Client: The target is an exonuclease domain-containing protein from Lentisphaerota: MNARKKYISSLMKEKPSKWHELGPFTVFDVETTGMSPVNDRIVEIAAIRVDADGFHSRFHSLINPGIRIPEGVIRIHRITNEMVEKSLSFQSVGKDFMSFVQDSTLVAHNGRFDLSFLQESLSRNGIALWNGRTMDSIAIIKHAYPGLSSYSLQYLQRHFSLGTGDGQAHRAFTDVEWTLEIFGMSMQRLIEASN

The starting minibinder is: MSDDSYHIVIDPARSDPDGDELVLSNFVRGPDGRSFVSEYHFPREGLEKALAYFERRNAAAPSEMFEANIAALREALATGRTTDDAR

Co-folded model of the target and the binder:
Amino acid sequence: MNARKKYISSLMKEKPSKWHELGPFTVFDVETTGMSPVNDRIVEIAAIRVDADGFHSRFHSLINPGIRIPEGVIRIHRITNEMVEKSLSFQSVGKDFMSFVQDSTLVAHNGRFDLSFLQESLSRNGIALWNGRTMDSIAIIKHAYPGLSSYSLQYLQRHFSLGTGDGQAHRAFTDVEWTLEIFGMSMQRLIEASN
Amino acid sequence: MSDDSYHIVIDPARSDPDGDELVLSNFVRGPDGRSFVSEYHFPREGLEKALAYFERRNAAAPSEMFEANIAALREALATGRTTDDAR
């Protein structure tokens, strides 16, 4: 039996009224110098924590990766070598990030990528690895909304009109806010279906 | 500790023109100036609740970041000051 499906089922047995009551949850996203957690480095972390009582808090930092960011990567995320040159290293930022996430469930969209970068960066810097609960938001969304053409964040943003009901978020938080919104909608739908 | 690496600003949320929220912004002061770390949004009347929140978080897992936030919130409550850092 899929451990992820069993975990989701056990959460719904608590019969919460609101999805965040199952928290705390921390949705996070990283930008990197490339695609390899071993060879590449994190250049930005953004996160939103939702506590069980619904309180939201945000974490954001640029990170000096200690290596050059390739031009092709800069064209994608617009974080330049100049922007990160005077930023703190992961050793400092990572400690504060781990305090921010603490005992929450980490959530990321296509979360193997983000978690692999986090774990490799923690290991490289002598910081305790994340050994808490993680969720890939794609898995939750597929449970709540099966049969969509795509589960990419761009598709979900258009399909569900994510982020269009309020002012535009700070650039660094756009993906995290969309992920948080669809994750919360999906969790809430699963709660309501289990009644 | 004599480490002044954290700099905290408590100011109105820029995305809330009615001023219903305050934002605690935590910056780390390094040799090359100030770098951002985190921000927390809380209700305008919620300074005591924000303090209690960080006290709980810090008790569960002590952190220099939370200690700095706690000190800033205690100062704000004692003085009535919630204005941002002068630029």

Consultant: All structures and binding effects here are computed estimates, with no experimental test behind them.

Client: For binding, is S35N/V37E an upgrade or a downgrade?

Consultant: A large predicted downgrade. In the binder's third strand, Ser35 grazes target Lys86 and Leu88, while Val37 shares a backbone hydrogen bond with target His60. The mutant cannot be placed reliably, and neither substitution can be blamed alone.

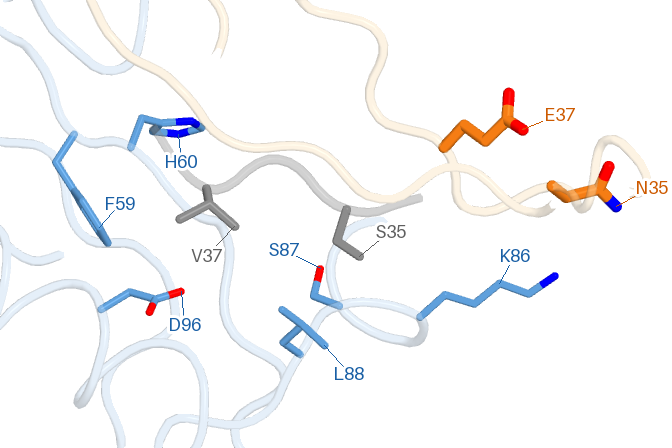
S35N/V37E overlaid on the parent's pose near target Phe59, His60 and Leu88, with old side chains gray, new ones orange and target residues blue. Throughout, dashed lines are the polar contacts of just the one model drawn; the discussion ignores those that don't recur across predictions.

Client: Before I order F42L, does it hurt binding?

Consultant: Yes, predicted binding suffers badly. Binder Phe42, also in the third strand, rests against target Phe55. With leucine, no dependable complex emerges, suggesting that a smaller, nonaromatic group cannot replace the contact between rings.

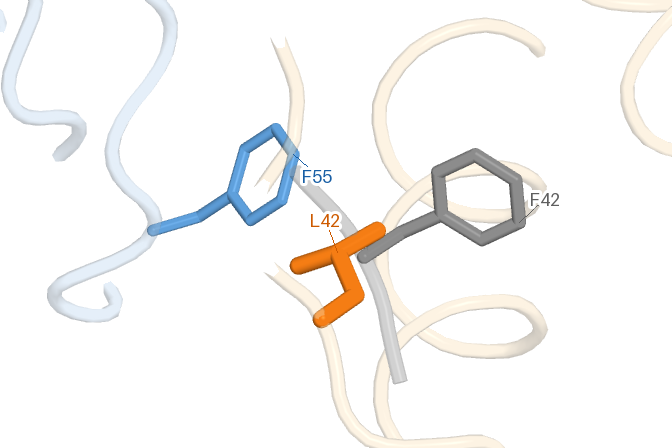
F42L beside target Phe55.

Client: How would S35K/F66H fare against the parent?

Consultant: It is expected to fare far worse. Phe66, in the binder's second helix, lies against target Ser99, and histidine is more polar. Binder Lys35 would bring positive charge near target Lys86. Either could matter, but the mutant's placement is uncertain.

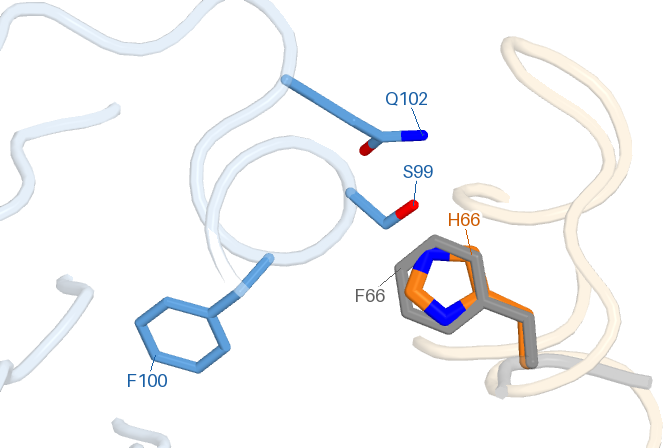
F66H with target Ser99, Phe100 and Gln102.

Client: Is binding preserved, improved or reduced following S35E?

Consultant: Preserved, in the prediction, and the parent stays. Binder Ser35 only brushes target Lys86 and Leu88, and glutamate finds no lasting partner. Binder Phe36 also loses its packing against target His60, apparently at little cost.

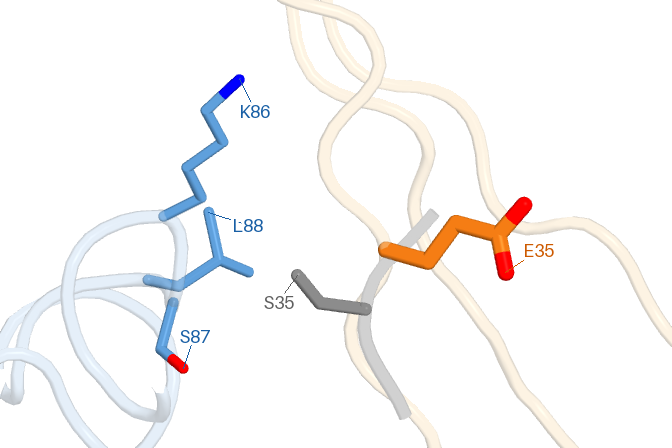
S35E with target Lys86, Ser87 and Leu88.

Client: Is S38E/A60F likely to gain or lose affinity?

Consultant: It is predicted to lose a great deal. The binder's third-strand Ser38 sits against target Phe59, and its first-helix Ala60 skims target Gln102. Both replacements are bulkier and might crowd the interface, though there is no trustworthy pose to confirm that.

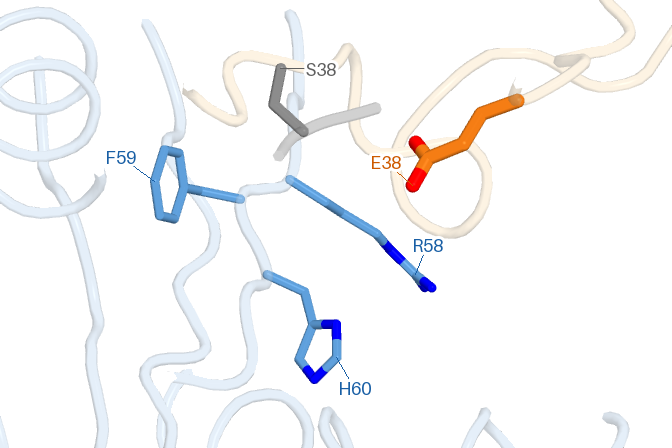
S38E overlaid on the parent's pose, with target Arg58, Phe59 and His60.

Client: What is the expected outcome of F42Y/F66V?

Consultant: Greatly diminished binding is expected. The binder gains a hydroxyl on the ring that meets target Phe55 and loses the ring that meets target Ser99. No convincing arrangement results, and the two effects cannot be separated.

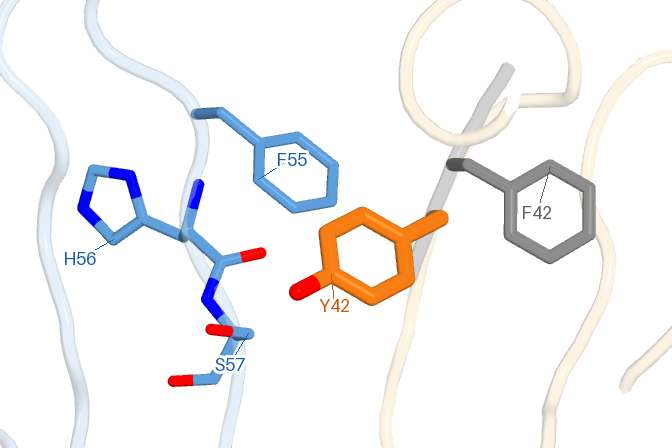
F42Y overlaid on the parent's pose, with target Phe55, His56 and Ser57.

Client: Is E39V an upgrade or a downgrade?

Consultant: A steep downgrade, as modelled. Binder Glu39 pairs its backbone with target Arg58 and packs against it. Valine generally suits strands, yet the mutant has no clear binding mode, so the negative charge beside that arginine may matter.

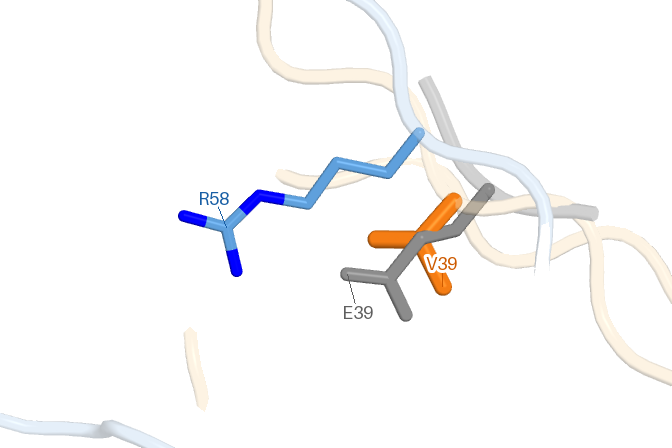
E39V beside target Arg58.

Client: Before I order H41R/A60R, does it hurt binding?

Consultant: No, it is predicted to help greatly, and this mutant becomes the parent. Where binder Ala60 hardly reaches target Gln102, Arg60 forms a salt bridge with target Asp103. Binder Ser38 also gains packing against target Phe100.

Binder His41 only grazes target Phe55, His56 and Arg58, and Arg41 puts a like charge near that arginine. The salt bridge therefore seems the likelier benefit, although neither substitution is tested alone.

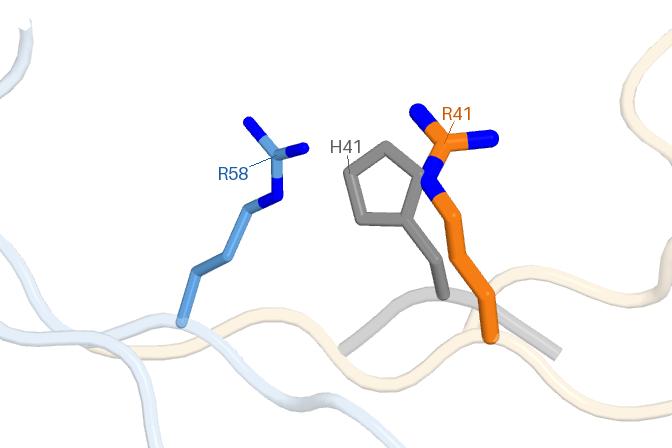
H41R beside target Arg58.

Client: How would S38A/R60A fare against this parent?

Consultant: Far worse, by prediction, with no settled pose. The binder gives up the arginine that pairs with target Asp103, along with the hydroxyl of a serine lying against target Phe100. Either loss could contribute.

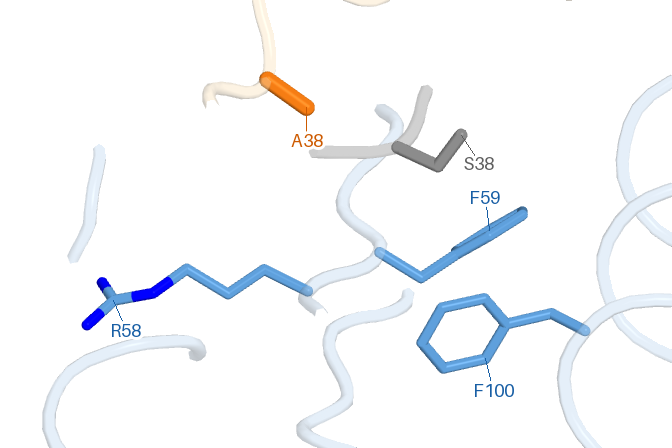
S38A overlaid on the parent's pose, with target Arg58, Phe59 and Phe100.

Client: Is binding preserved, improved or reduced following V37T?

Consultant: Sharply reduced, as computed. Binder Val37 contacts target Phe59 while pairing with the backbone of target His60. Threonine has nearly the same shape but swaps a methyl for a hydroxyl. The mutant's placement is unreliable, which suggests this spot needs a nonpolar side chain.

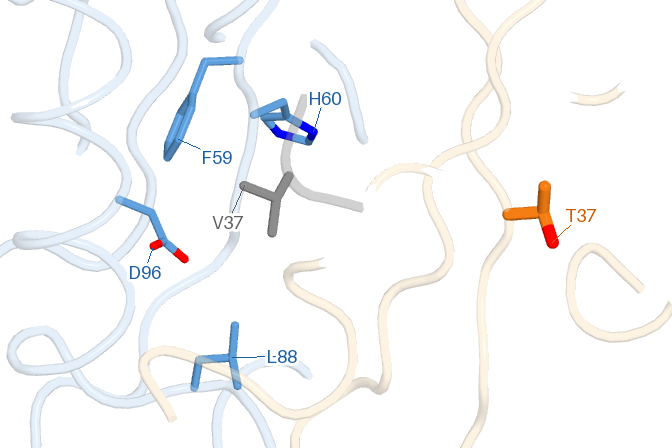
V37T overlaid on the parent's pose, with target Phe59, His60, Leu88 and Asp96.

Client: Is Y6L/S35E likely to gain or lose affinity?

Consultant: A heavy loss is predicted, with no well-defined complex. Tyr6, in the binder's first strand, packs against target Asp96 and donates a hydrogen bond that leucine's side chain cannot supply. Ser35 of the binder merely brushes target Leu88, and S35E is about neutral in the earlier parent, so suspicion falls on Y6L.

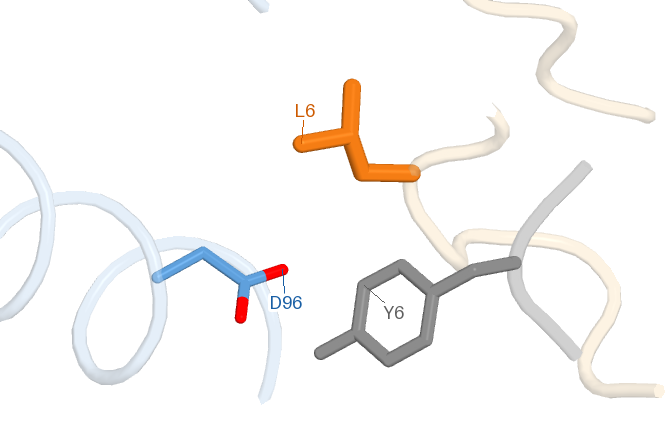
Y6L overlaid on the parent's pose, with target Asp96.

Client: What is the expected outcome of F36R/Y40F?

Consultant: Much weaker predicted binding. Binder Phe36 leans on target His60, and binder Tyr40 lies across target Phe55, Ser57 and Phe100. The mutant adds a charge at one site and removes a hydroxyl at the other. Without a credible pose, the cause stays open.

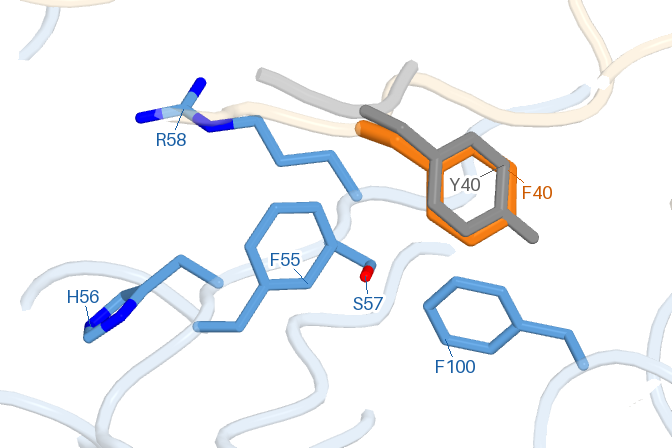
Y40F with target Phe55, Ser57 and Phe100.

Client: Is S38M/R57H an upgrade or a downgrade?

Consultant: A major predicted downgrade, with uncertain placement. Despite sitting near target Arg49, Arg57 in the binder's first helix hydrogen-bonds to target Gln102 and the backbone of target Ser99 and Phe100. Histidine may be too short for that network, while binder Met38 may crowd target Phe100.

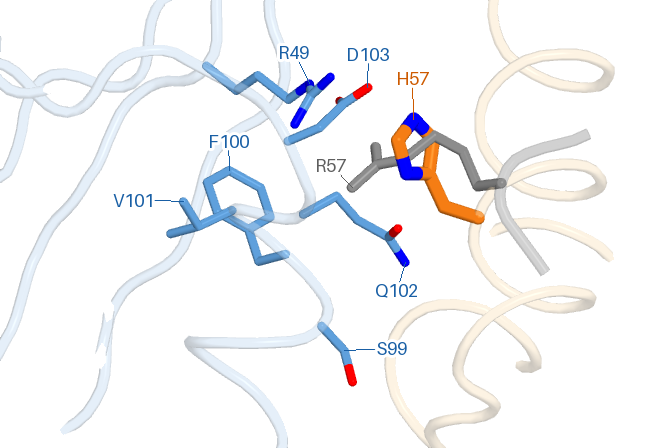
R57H with target Arg49, Ser99, Phe100 and Gln102.

Client: Before I order D4L, does it hurt binding?

Consultant: No, it helps predicted binding and is carried forward. Asp4, in a binder loop, has no consistent partner, whereas Leu4 packs against target Ser92. Binder Arg34 gains a backbone hydrogen bond with target Lys86, and binder Ser35 bonds to target Ser61.

These gains apparently outweigh the binder's losses: Asp32 and Ser38 stop packing against target Lys86 and Phe100, respectively, and Glu39 loses its salt bridge to target Arg58.

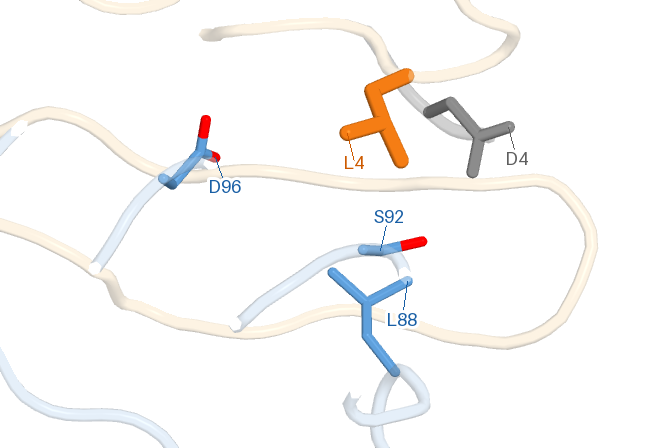
D4L with target Leu88, Ser92 and Asp96.

Client: How would D32N/F66Y fare against this parent?

Consultant: Worse, as modelled. Binder loop residue 32 makes only glancing contact either way. Binder Tyr66 keeps the packing against target Ser99 and adds a hydrogen bond to its backbone. However, binder Ser35 loses its hold on target Ser61 and Leu88, and binder Tyr40 leaves target Phe55, which may cost more than the new bond returns.

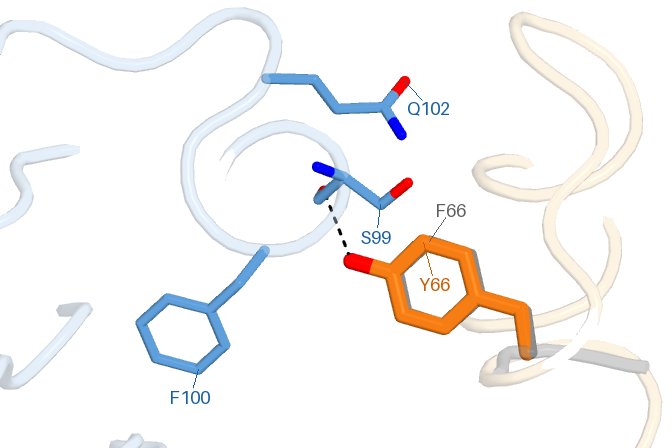
F66Y with target Ser99, Phe100 and Gln102.

Client: Is binding preserved, improved or reduced following Y40E?

Consultant: Greatly reduced in the prediction, with no reliable fit. Binder Tyr40 covers target Phe55, Ser57 and Phe100. A carboxylate is probably a poor replacement for a ring on this largely aromatic patch, since shielding a charge from water is costly.

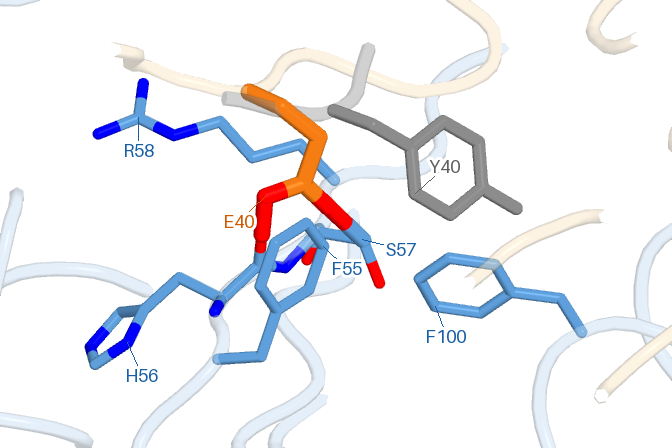
Y40E with target Phe55, Ser57 and Phe100.

Client: Is I8V/F36Q likely to gain or lose affinity?

Consultant: It is predicted to gain, and becomes the parent. Where binder Phe36 rests on target His60, Gln36 packs against target Phe59, Ser61 and Asp96 and hydrogen-bonds to that aspartate. Binder Ser35 and Val37 lose their packing against target Leu88 and Phe59, respectively.

The glutamine's amide is a plausible source of the gain. Binder position 8, in the first strand, has no persistent target contact before or after, but an indirect effect remains possible.

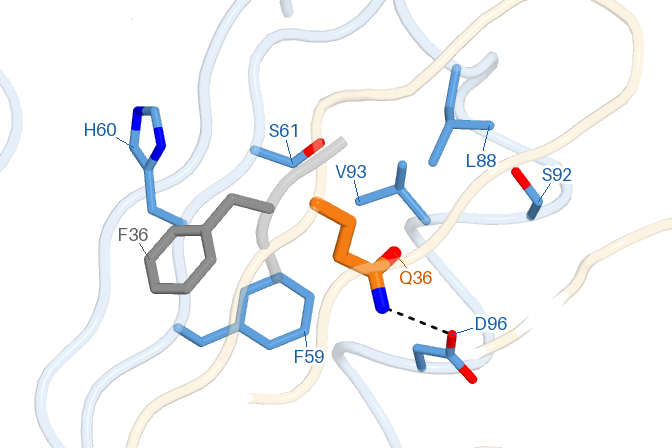
F36Q with target Phe59, His60, Ser61 and Asp96.

Client: Which design is best overall?

Consultant: The D4L/I8V/F36Q/H41R/A60R mutant, which has a confidently modelled interface and is predicted to bind far better than the start: MSDLSYHVVIDPARSDPDGDELVLSNFVRGPDGRSQVSEYRFPREGLEKALAYFERRNARAPSEMFEANIAALREALATGRTTDDAR

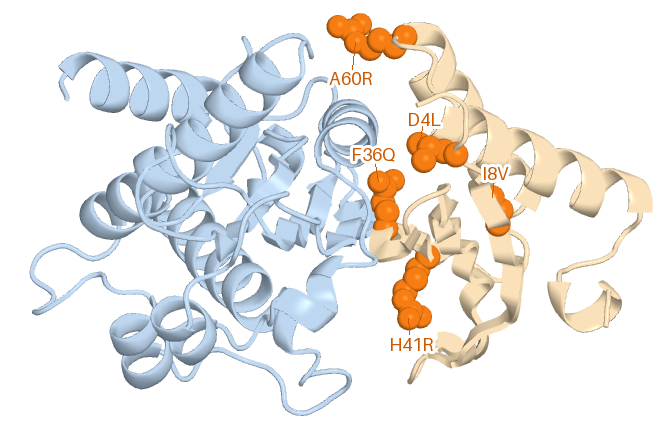
The final complex, with the target pale blue, the binder pale orange and side chains that differ from the start as orange spheres.

Client: What does this target want from a binder?

Consultant: The predictions favor a binder strand whose Val37 and Glu39 pair with the backbone of target His60 and Arg58. Along it, they favor nonpolar Val37, small Ser38, acidic Glu39 and aromatic Tyr40, the last covering target Phe55 and Phe100. Binder Phe42 is also worth keeping, although it is not among the final design's steady contacts.

Around that strand, they favor hydrogen-bond donors for target Asp96, supplied by binder Tyr6 and Gln36, and long, basic Arg57 and Arg60 reaching target Gln102 and Asp103. Nonpolar Leu4 and Phe66 on the binder cover target Ser92 and Ser99. Binder Val28, Tyr53 and Met65 also make contacts, but no mutant probes them.

The predictions argue against polarity at binder position 37, negative charge at 40, valine at 39 and leucine at 42. Enlarging binder Ser38 or replacing Arg57 or Phe66 also looks risky, though that evidence comes only from paired substitutions.